# Substitutions in a minibinder against an NAD(P)-binding domain-containing protein

The target is an NAD(P)-binding domain-containing protein from Actinomycetes.

Target sequence: MTTGLGARLARSLQDRAMVPVGLVRSAGQVPALKEAGVEPVVLDTHSAGLRSVVVSALTGASAVVLAAGTGTGPGSLGGATAAASPAALLSGAAERTGVRRFVLVSALLPGDAQRAALGDDLPAYLREKADAERVVRERDLDWTVLRPGTLEEAAPTGRILLRSGADPRPEGGIGRADLAATVTEALTAPRTVHRTLAVSAGPDDISRALADLRS

Starting minibinder sequence: MSVYKGLKRFIELVADPDVEYLGSDRYQDEKLDTWVYVFYFRRGDEILYVIVYAEDFTQIVKHR

Backbone model:
């Protein structure tokens, strides 16, 4: 069984004759990427050449998919890099290279009142996700922000429930395979551009749900 | 001691006036190759936990 969202996305992309290139911080991740059919690029986030490597990797690409990264450790855990957050770095490079399609996989975020009430107690992980959404939305890109429900190991159903609006919230969990398929389909779904969407398991065919989005 | 999963539960507990947020920790789940966050709360004399998996990645998409 496939174990992670990134591996599921890579498989979903490959099934559509796309070539995933994975940006990682550690050479130790390269064997797993190669096993999943992902072309690795190892970043040295303290290198003066960091932006140049990222720009080079983006040259000729059709899209970027970023899952809530901060660029520290395997989980992008809230520490800024010496240069910029992963969202700022990748979205800025996407602008500079003309790679306009940018899908951000975010999370369910606390509402404004809850965030205000937590203040400095807001966990750094959630702060980094909220900052990534803001940074990406500010770019001149064809961006989409997806807020999935709790990720689950479930057999693919090919079906989802979308919620839209100013602060959409997922209704429940979603299987990793269905989320990966949703991301893949969104890459070529024009009605998802400049939308923030909550995504959960549900009754609607993925392709149709994305194609039928209303403004 | 109660254990929950997902950010929906985190948000519900933050909103509960009988519940105090205590902080968080993380550890690596080697099976999923991801970080797992554990958020701690107190309700009276009970500690509640919420587990969230942080599955971060960057994939650039090309065509051949």
């Amino acid at each position: 069984m496939t174990t992670g969202l990134g591996a599921r996305l890579a498989r979903s992309l490959q099934d559509r004759a796309m070539v995933p290139v994975g940006l990682v911080r550690s050479a130790g991740q390269v064997p797993a990427l190669k096993e999943a059919g992902v072309e690795p690029v190892v970043l040295d986030t303290h290198s003066a050449g960091l932006r140049s490597v990222v720009v080079s990797a983006l040259t000729g690409a059709s899209a970027v998919v970023l899952a809530a990264g901060t660029g520290t450790g395997p989980g992008s855990l809230g520490g800024a890099t010496a240069a910029a957050s992963p969202a700022a770095l990748l979205s800025g490079a996407a602008e500079r290279t003309g790679v306009r399609r940018f899908v951000l996989v975010s999370a369910l975020l606390p509402g404004d009142a809850q965030r205000a009430a937590l203040g400095d107690d807001l966990p750094a992980y959630l702060r980094e996700k909220a900052d990534a959404e803001r940074v990406v939305r500010e770019r001149d890109l064809d961006w989409t922000v997806l807020r999935p429900g709790t990720l689950e190991e479930a057999a693919p159903t090919g079906r989802i429930l979308l919620r839209s609006g100013a602060d959409p919230r997922p209704e429940g969990g979603i299987g990793r395979a269905d989320l990966a398929a949703t991301v893949t389909e969104a890459l070529t779904a024009p009605r998802t551009v400049h939308r923030t969407l909550a995504v959960s398991a549900g009754p609607d065919d993925i392709s149709r749900a994305l194609a039928d989005l209303r403004s | 001691m109660s254990v929950y999963k997902g950010l929906k539960r985190f948000i519900e507990l933050v909103a509960d006036p009988d519940v105090e947020y205590l902080g968080s920790d993380r550890y690596q789940d080697e099976k999923l190759d991801t970080w797992v966050y554990v958020f701690y709360f107190r309700r009276g004399d009970e500690i509640l936990y919420v587990i969230v998996y942080a599955e971060d990645f960057t994939q650039i998409v090309k065509h051949r």

All structures and outcomes described here are computational predictions, not measurements.

## The binder's tail and nearby strands

Q: What does R64D do at the binder's C-terminus?

A: It is predicted to be neutral, so the starting design stays. Arg64 rests against target Val19, whereas aspartate only grazes Val19 and Ala17. The tolerated charge reversal suggests that this position contributes little.

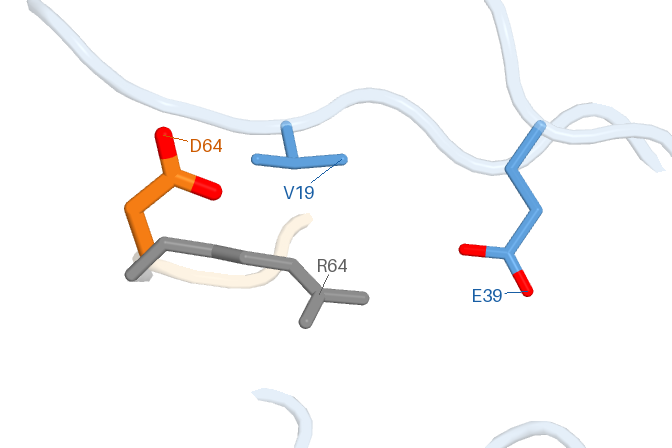
R64D near target Val19 and Glu39, with the old side chain in gray, the new one in orange and target residues in blue. The close-ups each come from a single predicted structure, whose polar contacts are dashed; some don't hold up in repeat predictions, and the text doesn't count them.

Q: How does T34A, in the binder's third strand, fare?

A: The mutant is predicted to bind better and becomes the best design so far. Thr34 has no steady contact with the target, and alanine merely brushes target Pro74, so the contacts do not explain the gain.

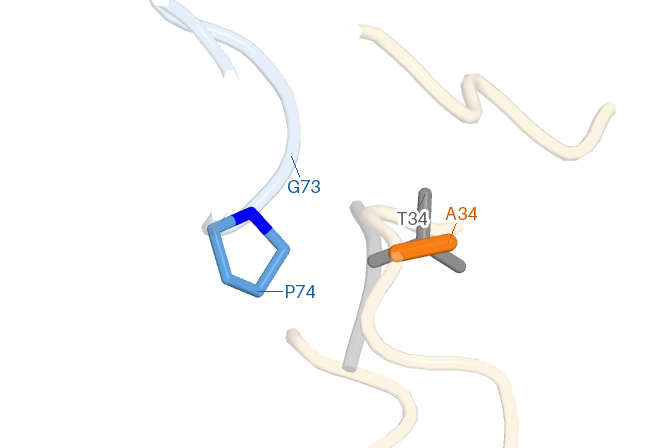
T34A beside target Gly73 and Pro74.

Q: What follows from K62R, in the binder's fourth strand?

A: Predicted binding is about the same, and Lys62 stays. Either residue pairs its backbone with target Val19, lies against Val21 and Ala61, and hydrogen-bonds to the backbones of Ala57 and Thr59. Both long, positive side chains seem able to do this job.

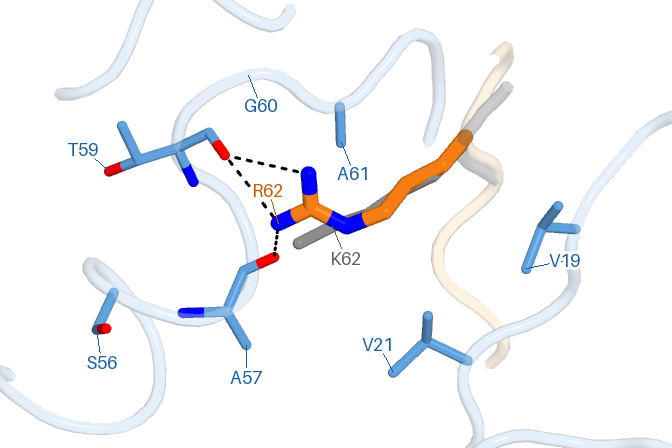
K62R among target Val19, Val21, Ala57, Thr59 and Ala61.

## The binder's helix

Q: What is the effect of L7Q, which puts a polar side chain on the helix?

A: It is predicted to be beneficial and is carried forward with T34A. Leu7 touches target Leu108 and Leu126. Glutamine sits against target Ala107 and Leu108 and adds a hydrogen bond to the Leu108 backbone, while binder Ile11 picks up the contact with Leu126. The amide may help by satisfying a backbone polar group in this target loop, which leucine cannot do.

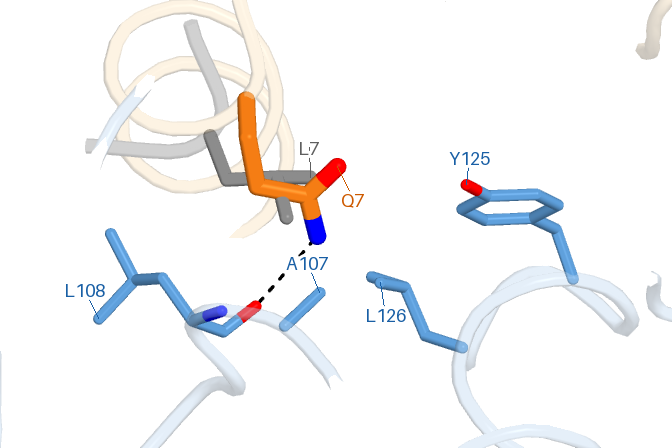
L7Q with target Ala107, Leu108, Tyr125 and Leu126.

## The fourth strand

Q: What happens when E55A removes a negative charge from this binder strand?

A: The substitution is predicted to be neutral and is not kept. Glu55 forms a salt bridge with target Arg176, hydrogen-bonds to the Leu5 backbone and leans on Leu5 and Leu151. Alanine only skims target Leu5 and residues 67 to 69. New contacts from binder Leu32 to target Gly4, and from binder Asp33 to target Ala7, may offset the loss.

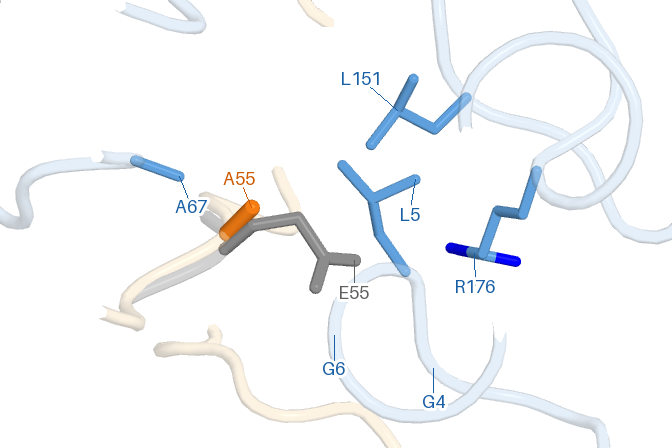
E55A near target Leu5, Ala67, Leu151 and Arg176.

Q: And if E55K reverses that charge?

A: This mutant is expected to be a weaker binder, so Glu55 stays. Lysine still touches target Leu151 but loses the salt bridge and the hydrogen bond. Since alanine also loses them without penalty, the likely problem is a positive charge near target Arg176.

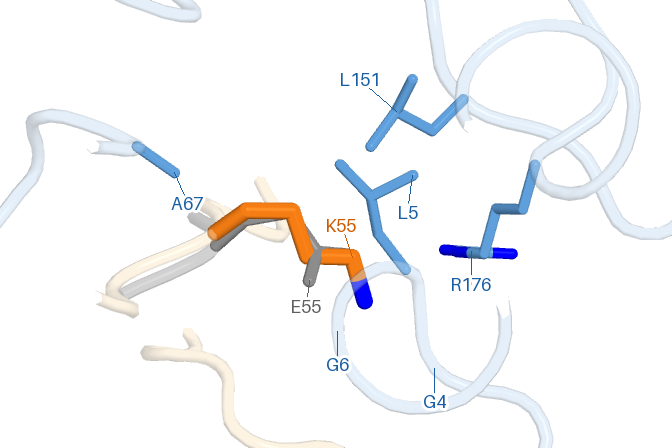
E55K near target Leu5, Leu151 and Arg176.

Q: How does E55D, with the original charge on a shorter side chain, compare?

A: It is predicted to bind worse and is set aside. Aspartate retains the salt bridge to target Arg176 and the hydrogen bond to Leu5, but binder Val61 loses touch with target Leu187. Holding those bonds with a shorter reach may pull the strand out of position, a constraint that alanine would not impose.

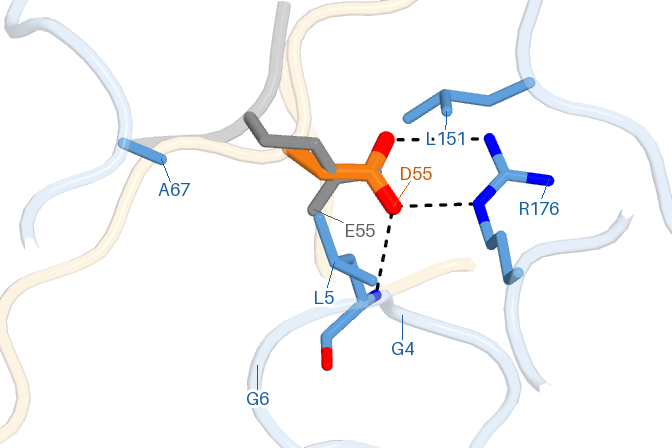
E55D near target Leu5, Leu151 and Arg176.

Q: What comes of I60Y+V61H+R64Y, which places rings along the strand and tail?

A: The combination is predicted to be strongly deleterious and is dropped. Tyr60 keeps isoleucine's contacts with target Leu23, Ala57 and Leu58 and extends to Val21, Ala61 and Val64. His61 remains among target Leu13, Met18 and Ala63 but loses valine's contact with Leu187, while Tyr64 settles against target Ala17 and Val19. Crowding at binder position 60 or a polar ring in the nonpolar site at 61 could be responsible, but neither is tested alone.

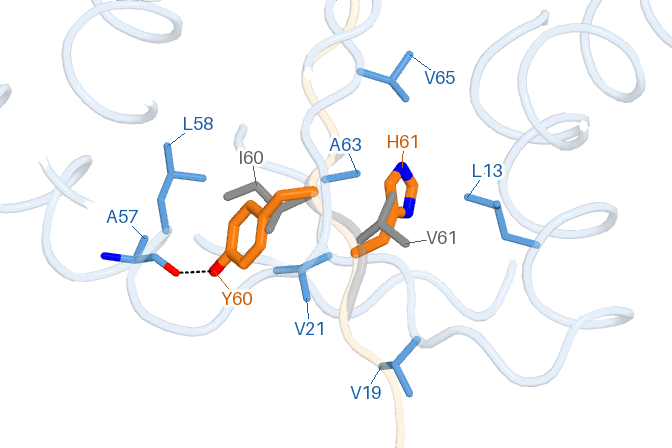
I60Y+V61H among target Leu13, Val21, Ala57, Leu58 and Ala63.

Q: How does K31M+D56A+Q59M turn out?

A: Weaker binding is predicted, and none of the substitutions is kept. Binder position 31 has no steady target contact with either residue, and position 56 touches target Gly69 with both. Met59 lies against target Gly6, Leu9, Ala10 and Pro20 but gives up glutamine's hydrogen bond to the Gly6 backbone. That bond may matter more than the added packing, although the other substitutions could share the blame.

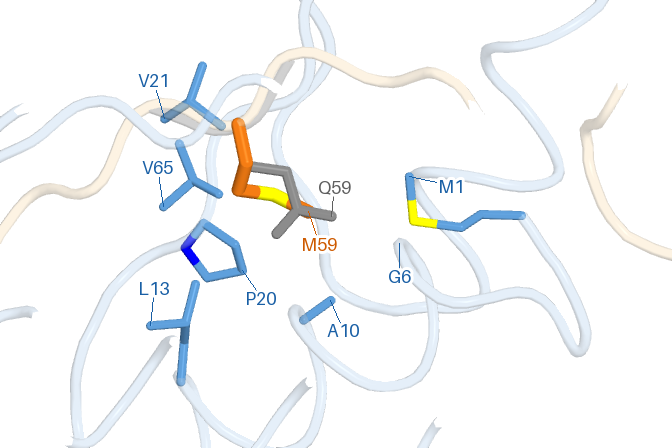
Q59M with target Gly6, Ala10, Pro20 and Val65.

Q: What does the added hydroxyl of F57Y do?

A: The mutant is predicted to bind far worse, so Phe57 stays. Phenylalanine nestles among target Leu5, Gly6, Leu9 and Ala67, and tyrosine keeps these neighbors and adds Val65. The site is largely nonpolar, so the hydroxyl probably crowds it or is buried without a hydrogen-bond partner.

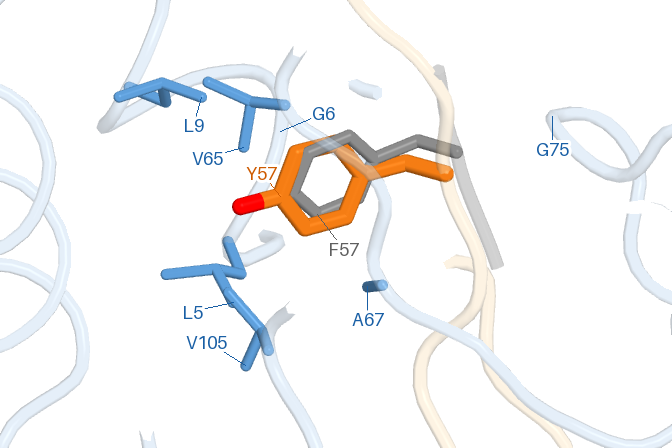
F57Y among target Leu5, Gly6, Leu9, Val65 and Ala67.

Q: What is the result of A54F?

A: A much weaker binder is expected, and Ala54 is retained. Alanine already meets target Tyr125. Phenylalanine also reaches target Leu126, but binder Phe10 loses its packing against Tyr125 and binder Glu55 its packing against target Leu5. The ring appears to displace its neighbors from a space suited to a methyl group.

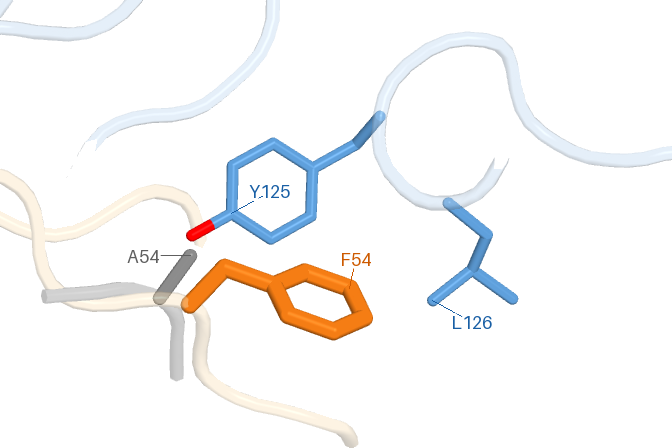
A54F beside target Tyr125 and Leu126.

## The sheet and the helix

Q: How does R26P, in the binder's second strand, affect the design?

A: It is predicted to be neutral and is not carried forward. Arg26 touches target Thr72, whereas proline has no lasting target contact. That interaction with a target loop therefore seems dispensable.

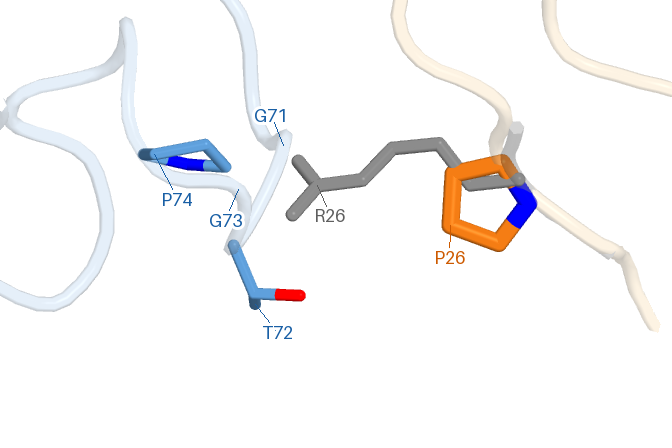
R26P near target Gly71, Thr72, Gly73 and Pro74.

Q: What does F10L+Y40K+V61I do across the helix and sheet?

A: This mutant is expected to be a stronger binder and becomes the best design so far. Leu10 keeps phenylalanine's contacts with target Tyr125 and Leu126 but leaves Pro123, and binder position 40 has no steady target contact before or after. Ile61 preserves valine's interactions and also reaches target Val65, perhaps filling the hydrophobic site more fully.

Elsewhere, binder Gln7 gains a hydrogen bond to target Tyr125, and binder Lys31 and Leu32 engage target Met1 and Thr3, respectively. No single substitution can be given the credit.

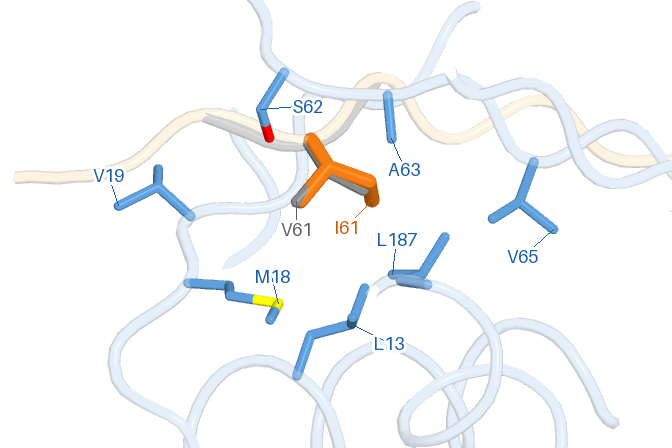
V61I among target Leu13, Met18, Ala63, Val65 and Leu187.

Q: What happens with Y21Q, in the binder's second strand?

A: Little change in binding is predicted, so Tyr21 stays. Its ring rests on target Pro123, whereas glutamine hydrogen-bonds to the backbone of target Asp121. The exchange seems roughly even, although the backbone bond between binder Lys31 and target Met1 also disappears.

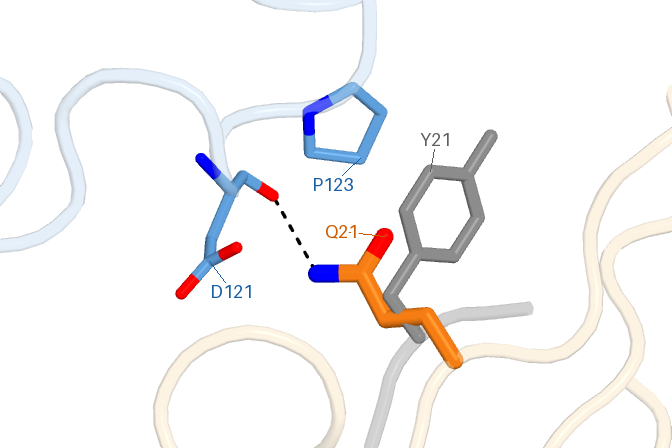
Y21Q beside target Asp121 and Pro123.

Q: How does L10D+V14L+L32K, in the binder's helix and a loop, fare?

A: It is predicted to bind far worse and is discarded. Asp10 abandons target Tyr125 and Leu126 and hydrogen-bonds to Thr150. Leu14 trades valine's contact with target Pro123 for Pro110, Leu118 and Leu126, and Lys32 loses target Thr3. Binder Gln7 also lets go of target Ala107 and Leu108. A charge on the helix's hydrophobic face may shift the whole helix, though this mutant does not isolate L10D.

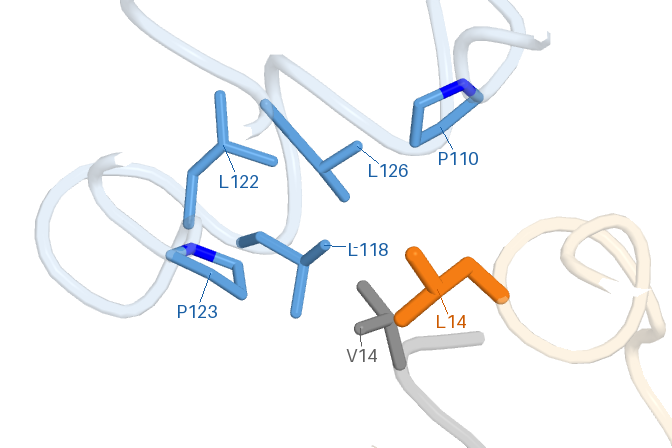
V14L with target Pro110, Leu118, Pro123 and Leu126.

Q: What is the effect of F39Y, in the binder's third strand?

A: The substitution is predicted to be highly deleterious, and Phe39 remains. Phenylalanine lies against target Tyr125, but tyrosine meets Pro123 instead. Binder Leu10 also loses Tyr125, binder Tyr21 loses Pro123, and binder Gln7 no longer hydrogen-bonds to the backbone of target Leu108. Making room for the hydroxyl seems to rearrange this whole cluster.

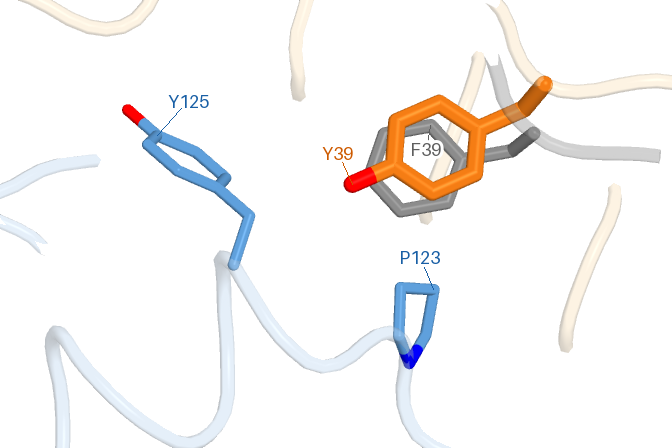
F39Y beside target Pro123 and Tyr125.

Q: What about F41M, farther along the same strand?

A: A neutral effect is predicted, and Phe41 stays. Neither side chain makes a steady contact with the target, which is consistent with the lack of change.

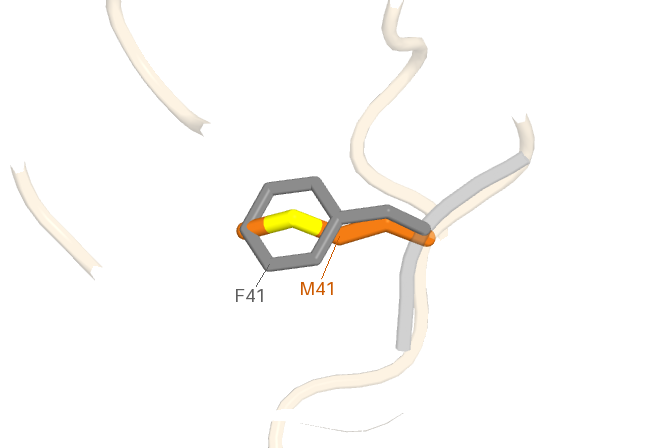
F41M, with no target residue close enough to be drawn.

Q: What happens when Y21F removes a hydroxyl from the binder's second strand?

A: The mutant is expected to bind about equally well and is not adopted. Both rings rest on target Pro123, so the hydroxyl appears to add little.

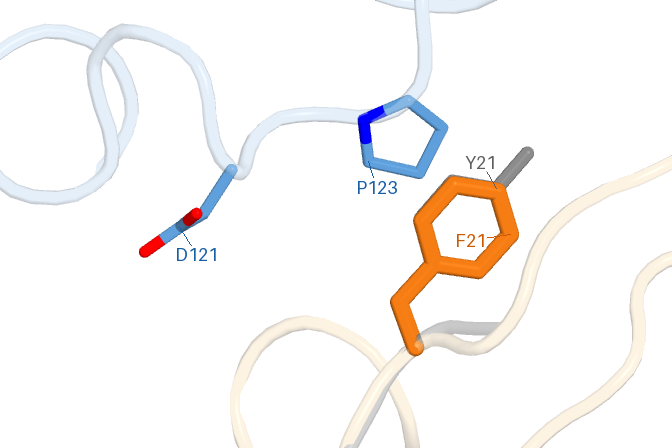
Y21F beside target Asp121 and Pro123.

## The whole interface

The best design overall carries L7Q+F10L+T34A+Y40K+V61I. It is predicted to bind far better than the starting design, and its interface is modelled with confidence.

Final sequence: MSVYKGQKRLIELVADPDVEYLGSDRYQDEKLDAWVYVFKFRRGDEILYVIVYAEDFTQIIKHR

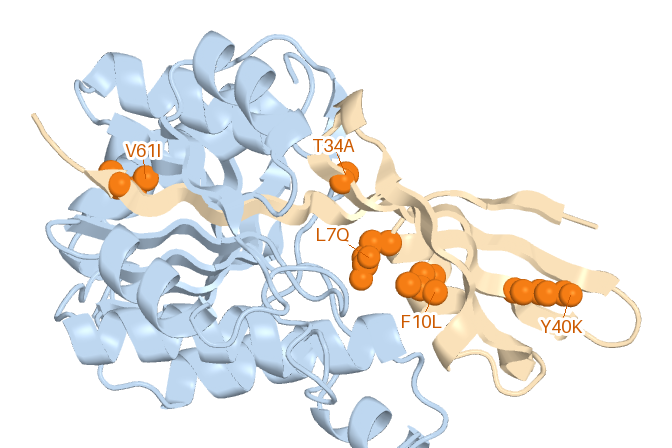
The final complex, with the target in pale blue, the binder in pale orange and side chains that differ from the start as orange spheres.

The predictions favor a binder strand, at positions 57 to 62, that pairs its backbone with the target strands around Val21 and Val65. Its side chains should match their surroundings: nonpolar Phe57, Ile60 and Ile61 in hydrophobic sites, probably a hydrogen-bonding glutamine at 59, and lysine or arginine at 62. Just before this stretch, they favor a small residue at 54 and glutamate or alanine at 55.

Around target Leu108, Tyr125 and Leu126, the predictions favor binder Gln7 for hydrogen bonding, beside hydrophobic Leu10, Ile11 and Phe39. Alanine is preferred to threonine at binder position 34, while positions 21, 26, 41 and 64 tolerate the substitutions tried.

They disfavor tyrosine at binder positions 39 and 57, a large ring at 54, and lysine or aspartate at 55. Combined mutants also argue, less firmly, against a charge at 10 and rings at 60 and 61.